User: A tyrosine sits mid-strand in a site built from strands, helices and a loop on Streptomyces GrpE, the target for this 90-residue minibinder.

Target sequence: MPSTPPGAGTPTSASPTPTPPPLTAPVALEADALVELATAVWRLCNKVEAAEGTSAGVRRHLDAVVDALVESGVQTRSYDGTVFDPGLRMRVLAYQPMAGLERDEVVETVRPAVYLRGTPLALGEVIVGTPQEESDEAGGVAQ

Starting binder: MSEAEEIFREADKELIEKYGEERAKEGLKELYEKYPDKDGDEAAREFIRFFSGSGFSPLPGPSYRAFIRLIRDSDDREEILRLLRYAIER

Structure prediction before any mutation:
Amino acid sequence: MPSTPPGAGTPTSASPTPTPPPLTAPVALEADALVELATAVWRLCNKVEAAEGTSAGVRRHLDAVVDALVESGVQTRSYDGTVFDPGLRMRVLAYQPMAGLERDEVVETVRPAVYLRGTPLALGEVIVGTPQEESDEAGGVAQ
Amino acid sequence: MSEAEEIFREADKELIEKYGEERAKEGLKELYEKYPDKDGDEAAREFIRFFSGSGFSPLPGPSYRAFIRLIRDSDDREEILRLLRYAIER
Repeated sequence: MPSTPPGAGTPTSASPTPTPPPLTAPVALEADALVELATAVWRLCNKVEAAEGTSAGVRRHLDAVVDALVESGVQTRSYDGTVFDPGLRMRVLAYQPMAGLERDEVVETVRPAVYLRGTPLALGEVIVGTPQEESDEAGGVAQ
Repeated sequence: MSEAEEIFREADKELIEKYGEERAKEGLKELYEKYPDKDGDEAAREFIRFFSGSGFSPLPGPSYRAFIRLIRDSDDREEILRLLRYAIER
């Protein structure tokens, strides 16, 4: 019968190591870095949508990346086909005169708007189509 | 002639008409030099800004915009580079 002295010695326990942070603990990430990540994912989505023959496996992995961003509260938005509205905060990269337009309209999103839980982190960068009068193109008189 | 070549030739005409041959060539040369090392979207964005500056100048025309889409989306970047080189050397 093994006898142990009273007051059993404290086992050599692990040092008083700080508890590691929970895996779900909040972390700080610079907004610019988050914007560039979200923009890169948005570009990848566009290329996959335009490509023929992208495997279903690749599409599923991309969907999982997008889902993870959405679950974290990150969203991107494109404005293609939207009537240009000053209330939609966006950066106009260039204007494109186009016949057949009755008003300014976003014809291409070059960079998406990026939101975190509804807060804008980056403005979309767009090309705006502008109305072009179908009049005589006599270029003799500059106004 | 490929569809990409037709779009590029018309876009080049639009650039020359709006900015003159020397300015058009400068922009195409800068794109040629940067395109191999950049994502197509970034290359297109920089090319647009080369000509539009702060973004308030009108773009040259519809074929220019079609060419912007080619820069962004083409899987045949060697073709784009060949077209750019030809225009630079014209």

How should I read what follows?

Advisor: All structures and binding effects here are inferred by computation, not observed. Substituted residues are the binder's, and the partners they touch are the target's. Each variant is built on the best design so far and compared with it.

User: The starting design has no reliable pose, so loop residue P58 has no known partner. What affinity change is expected from P58V?

Advisor: A predicted increase, and V58 is carried forward. A pose emerges with valine against P97. Replacing proline may free the loop to lie along the target's strand.

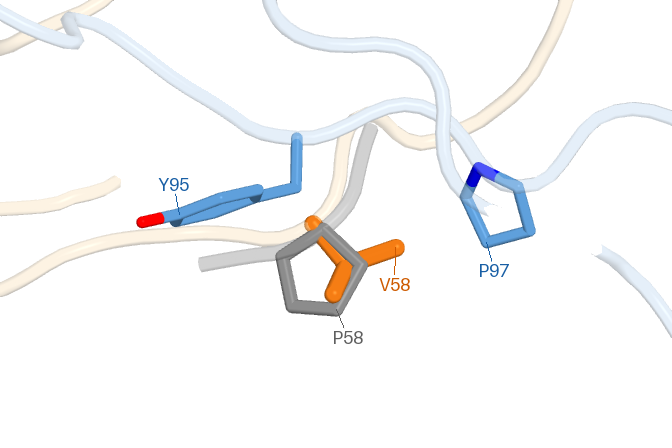
P58V near target Y95 and P97, with the old side chain gray, the new one orange and target residues blue. In every panel, a dashed line is a polar contact in that particular model; the text goes by what most predictions agree on, which may be fewer bonds.

User: F56 rests on Y95, and S57 hydrogen-bonds to it backbone to backbone. Is F56G with S57G predicted to be tighter, looser or the same?

Advisor: Tighter, by prediction, and both stay. G56 has no lasting contact, while G57 retains the backbone bond. Binder D41 trades target R111 for a salt bridge with K47. Glycine flexibility may help the binder settle, though neither substitution is isolated.

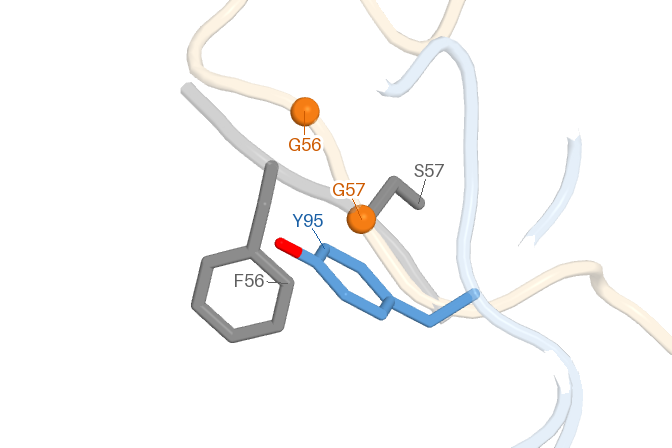
F56G and S57G beside target Y95.

User: D41, in helix 3, forms salt bridges with R43 and K47, and G57 bonds to Y95's backbone. Do D41E and G57S favour or disfavour the complex?

Advisor: They disfavour it in the model and are dropped. S57 preserves the backbone bond, but E41 keeps R43 and loses K47. The longer acid may fit poorly, although serine could contribute.

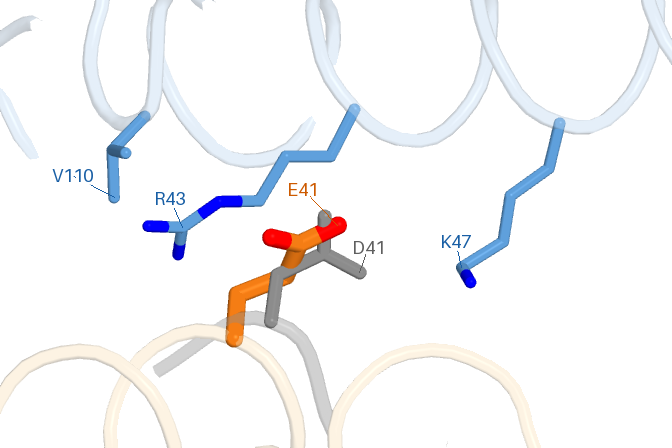
D41E with target R43, K47 and V110.

User: In helix 4, R65 lies against Q96, and both R65 and R72 pair with E108. Is weaker binding predicted for R65L with R72W?

Advisor: Yes, much weaker binding is predicted, with no dependable pose. Removing these positive charges around E108 plausibly costs an anchor, but tryptophan's bulk could also matter.

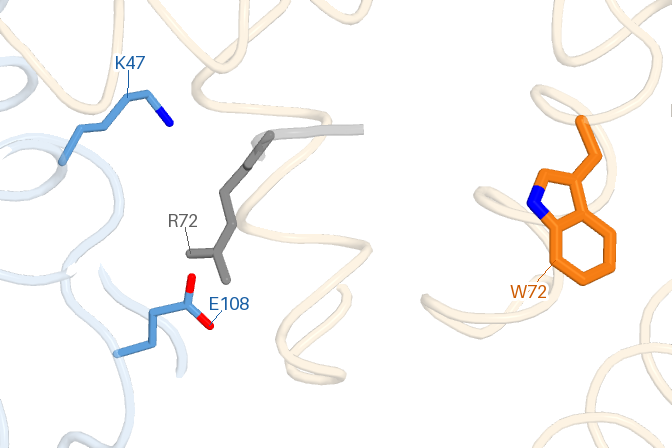
R72W, overlaid on the earlier design's pose, with target K47 and E108.

User: Loop residue D39 only grazes R43, and R49 in helix 3 leans on L93. What is the expected affinity change for D39R with R49K?

Advisor: None to speak of is predicted, so neither is kept. R39 pairs with E36 but approaches positive R111, while K49 stays on L93 near positive R91. Attraction and repulsion may cancel.

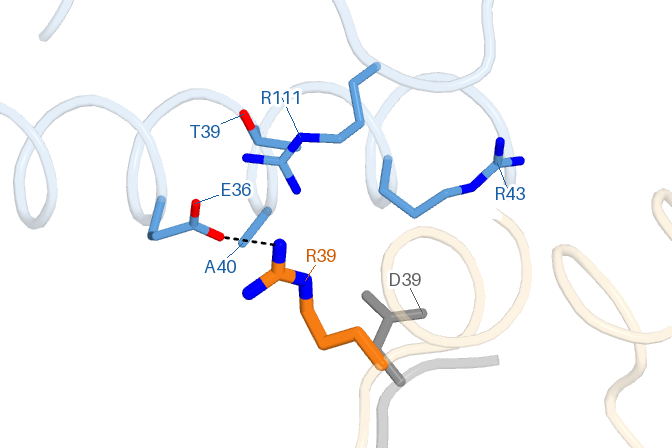
D39R among target E36, R43 and R111.

User: R45 contacts V110 and R111 and pairs with E125, though R91 and R111 share its charge. What is the verdict on R45V?

Advisor: About the same predicted binding, so R45 stays. Valine nestles against L93, V110 and R111. Nonpolar contact and relief from repulsion probably offset the lost salt bridge.

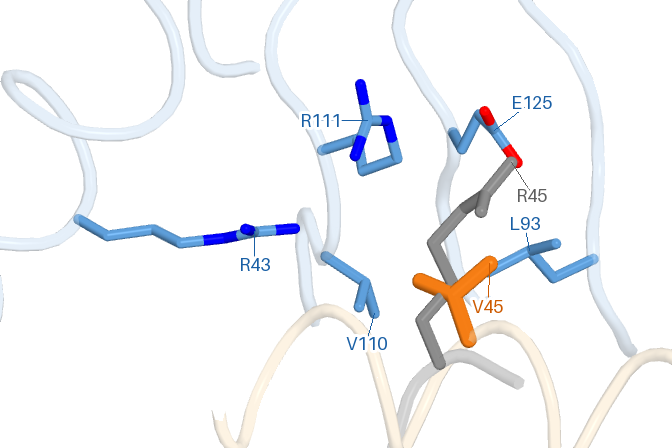
R45V with target L93, V110, R111 and E125.

User: R49 touches L93, and R65 touches Q96 and E108. Is complex formation favoured by R49W with R65A?

Advisor: It is strongly disfavoured in the prediction, and no credible pose remains. Alanine may leave too little contact, or tryptophan may crowd the L93 area; the effects cannot be separated.

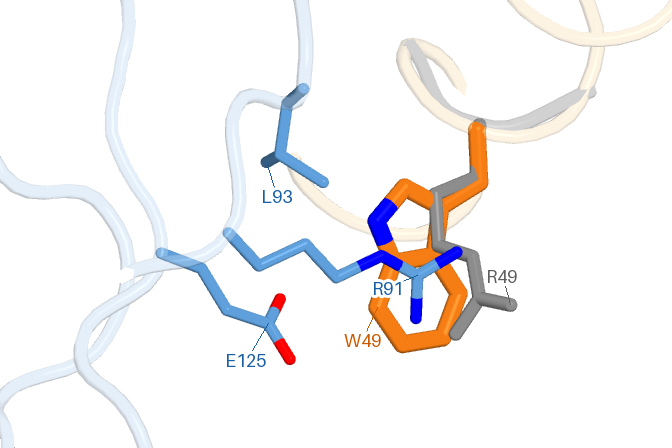
R49W, superimposed on the earlier design's pose, near target R91, L93 and E125.

User: D41 pairs with R43 and K47, and D73 in helix 4 also pairs with K47. Is D41E with D73V expected to bind less well?

Advisor: Yes, far weaker binding is predicted. The pose shifts, E41 merely rests on R43, and V73 hardly reaches K47. Depriving K47 of its acidic partners together may unseat the binder.

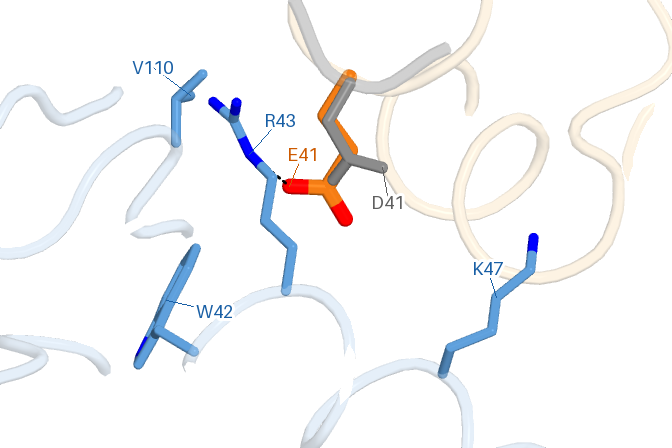
D41E near target W42, R43 and K47.

User: V58 sits against P97. How is affinity expected to change with V58L?

Advisor: It is predicted to decrease. Leucine touches Y95 as well as P97, but binder D41 loses K47 and binder E42 loses R43. The larger side chain may nudge the binder out of place.

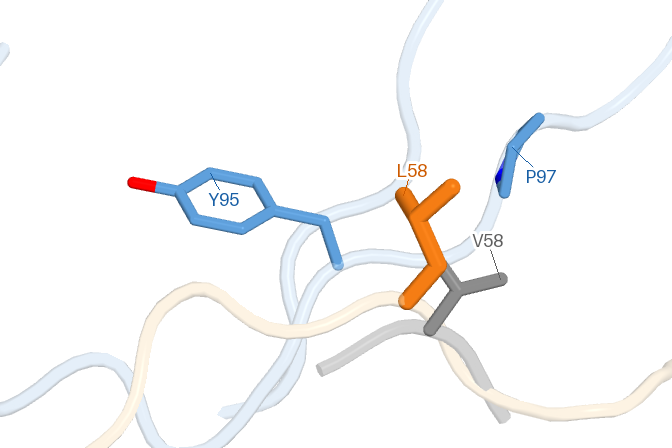
V58L beside target Y95 and P97.

User: What is predicted for D41E alone, given D41's salt bridges to R43 and K47: tighter, looser or the same?

Advisor: Looser, as modelled. E41 still touches R43, but the salt bridges are gone. The charge is unchanged, so aspartate's shorter reach seems to suit this spot, which fits the earlier variants carrying D41E.

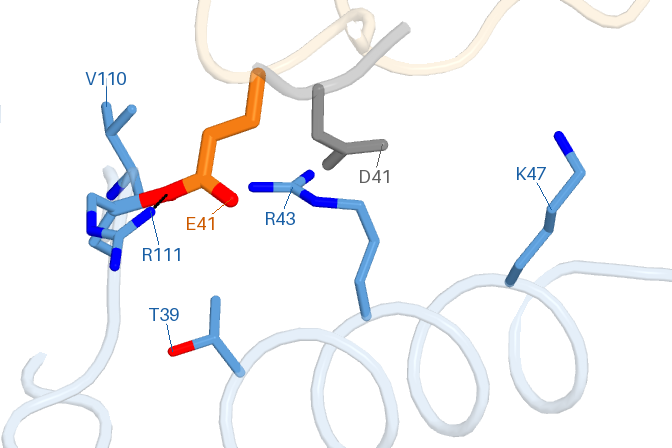
D41E with target R43, K47 and R111.

User: D39 brushes R43, while R65 contacts Q96 and pairs with E108. Do D39K and R65Q favour the complex?

Advisor: They are predicted to disfavour it. K39 pairs with E36 but presses against like-charged R43. Q65 only skims Q96, V107, E108 and I127, perhaps giving up the salt bridge without good packing in return. Either could be responsible.

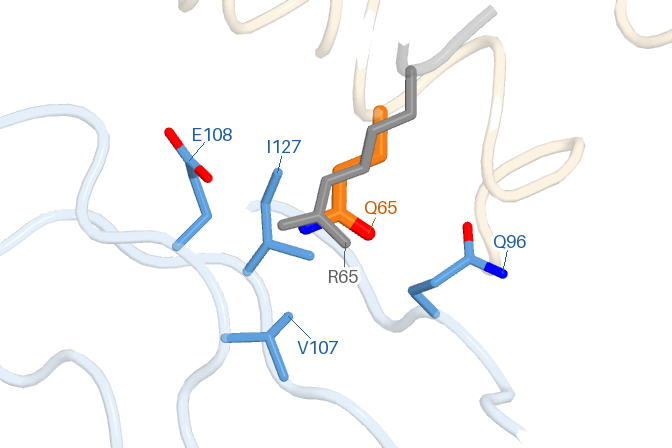
R65Q facing target Q96, V107, E108 and I127.

User: Is V58M, which replaces the valine on P97, expected to bind less well?

Advisor: Yes, weaker binding is predicted. Methionine, like leucine, spreads onto Y95 and P97, and binder S52 loses its hydrogen bond to L93's backbone. This position appears to prefer a compact side chain.

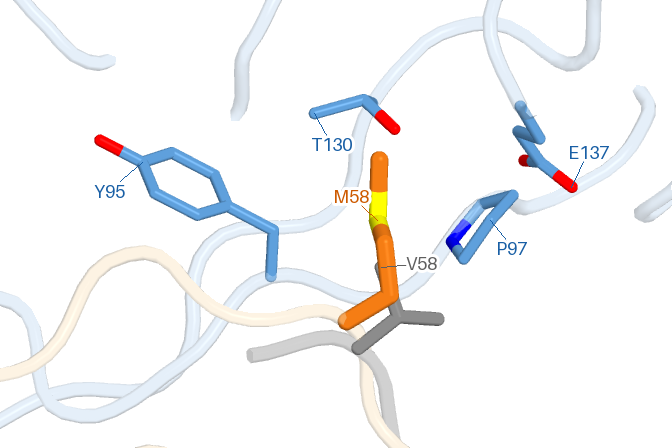
V58M near target Y95 and P97.

User: Loop residue L59 lies on A94 and Q96 and shares a backbone hydrogen bond with Y95. What affinity change is expected for L59Q?

Advisor: A large predicted decrease, leaving no trustworthy pose. Glutamine could make the same backbone bond, so leucine's hydrophobic side chain is probably what secures the loop against the strand.

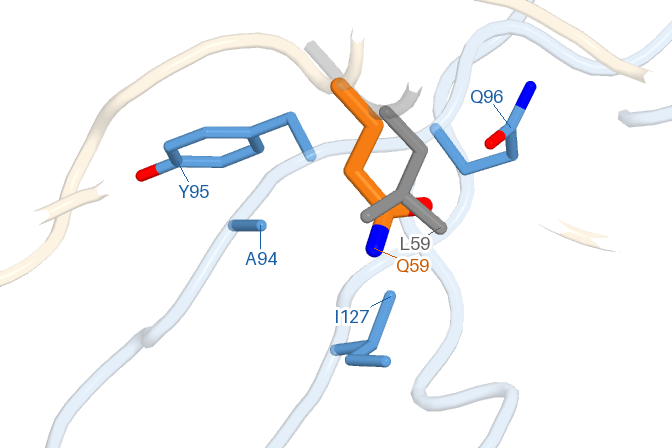
L59Q with target A94, Y95, Q96 and I127.

User: E42 in helix 3 pairs with R43 and R111 near negative E36, and R49 rests on L93. Your verdict on E42D with R49E?

Advisor: Tighter in the model, and both are carried forward. D42 maintains those salt bridges. E49 still touches L93 and now pairs with R91, despite nearby E125. Binder G56 gains a backbone bond to V92, although binder D41 loses K47. The charge reversal is an appealing explanation, but it is not tested alone.

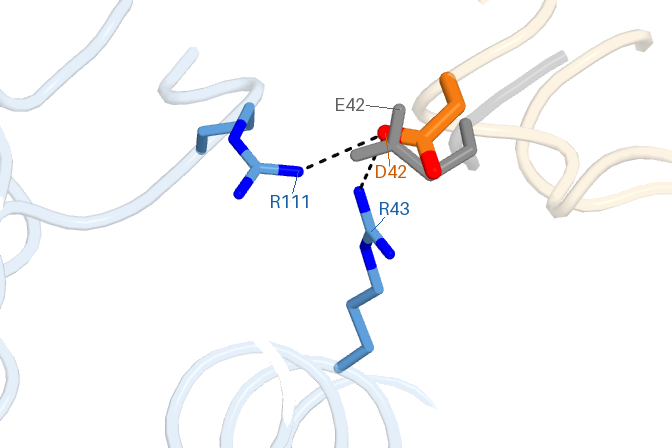
E42D with target R43 and R111.

User: P36 in helix 2 has no persistent contact. R65 now touches Q96, bonds to V107's backbone and pairs with E108. Is the complex favoured by P36R with R65F?

Advisor: Favoured, by prediction, and both are kept. R36 makes no steady contact either. F65 covers Q96, V107, E108 and I127, binder R69 takes over the bond to V107, and binder D41 regains K47. The ring probably fills this partly nonpolar patch well, though P36R could help indirectly.

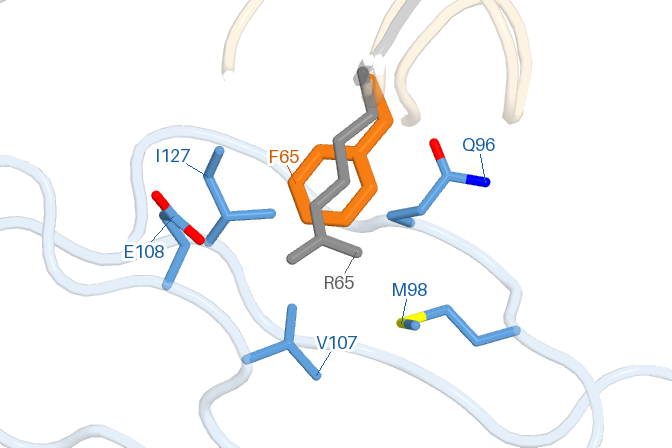
R65F against target Q96, V107, E108 and I127.

User: E17 in helix 1 has no regular partner, and D73 pairs with K47. Is E17K with D73Q expected to bind less well?

Advisor: No, comparable binding is predicted, and neither is adopted. K17 stays out of contact, Q73 scarcely touches K47, and binder D41 loses K47 too. Those salt bridges seem dispensable in this design, so their loss may not fully explain the D41E and D73V result.

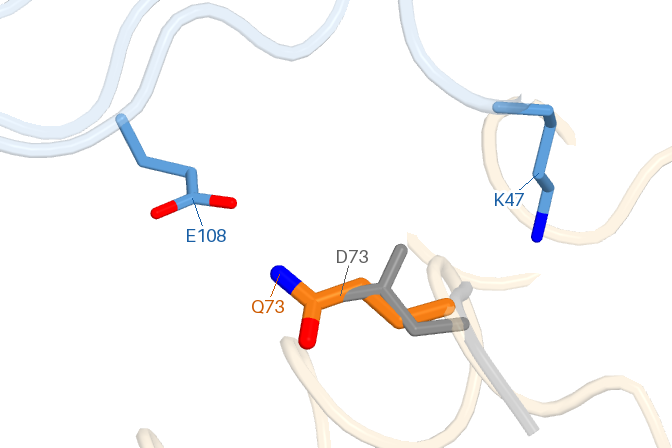
D73Q near target K47 and E108.

User: Neither E17 nor R77, in helix 5, holds on to the target. What is the expected affinity change for E17K with R77P?

Advisor: A large computed decrease. Neither new residue makes steady contact, yet binder D41 loses K47 and binder F65 slips off E108. These changes hardly explain so large a drop. Since E17K is tolerated alongside D73Q, proline distorting the helix is the likelier cause.

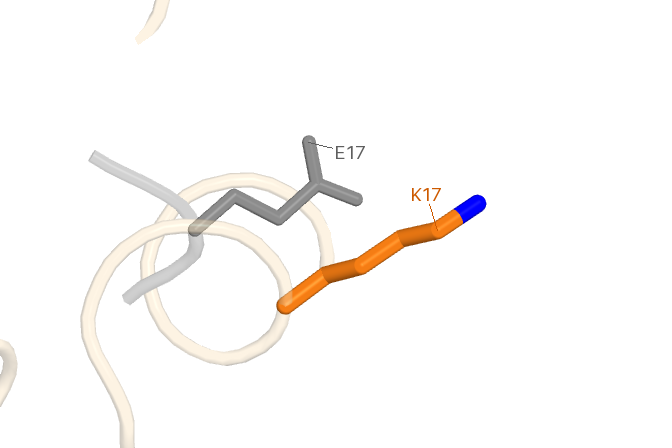
E17K, with the old binder overlaid on the new pose and no target residue near enough to draw.

User: Which design is best overall?

Advisor: The one combining P36R, E42D, R49E, F56G, S57G, P58V and R65F. It has a confidently modelled interface and is predicted to bind far better than the start.

Final binder: MSEAEEIFREADKELIEKYGEERAKEGLKELYEKYRDKDGDDAAREFIEFFSGSGGGVLPGPSYFAFIRLIRDSDDREEILRLLRYAIER

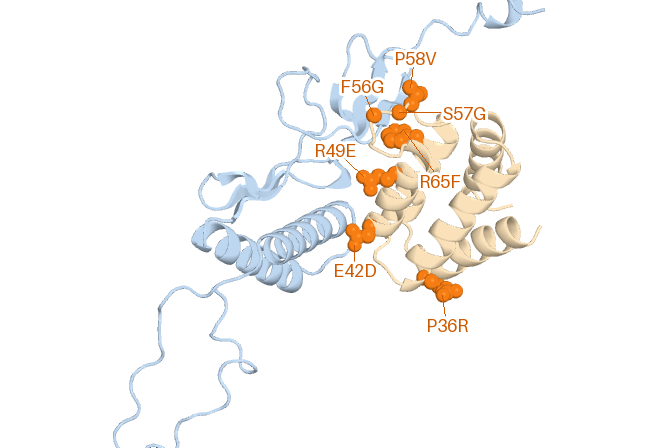
The final complex, with the target pale blue, the binder pale orange and side chains differing from the start as orange spheres.

User: What does this target want from a binder?

Advisor: The predictions favour a loop that hydrogen-bonds to the backbone of target V92, L93 and Y95. In the binder, that means glycines at 56 and 57, compact valine at 58 against P97, and hydrophobic leucine at 59 against A94, Q96 and I127.

Around it, they favour acids at binder positions 41, 42 and 49, facing target R43, K47, R111 and R91, with aspartate specifically at 41. Phenylalanine at 65 suits the patch by target V107 and I127, while binder R69 and R72 complement E108. Binder position 45 accepts arginine or valine.

They argue against lengthening binder residue 41 or 58 and against glutamine at 59. Less certainly, since these come in pairs, they discourage tryptophan at 49 or 72, alanine, leucine or glutamine at 65, and proline in helix 5.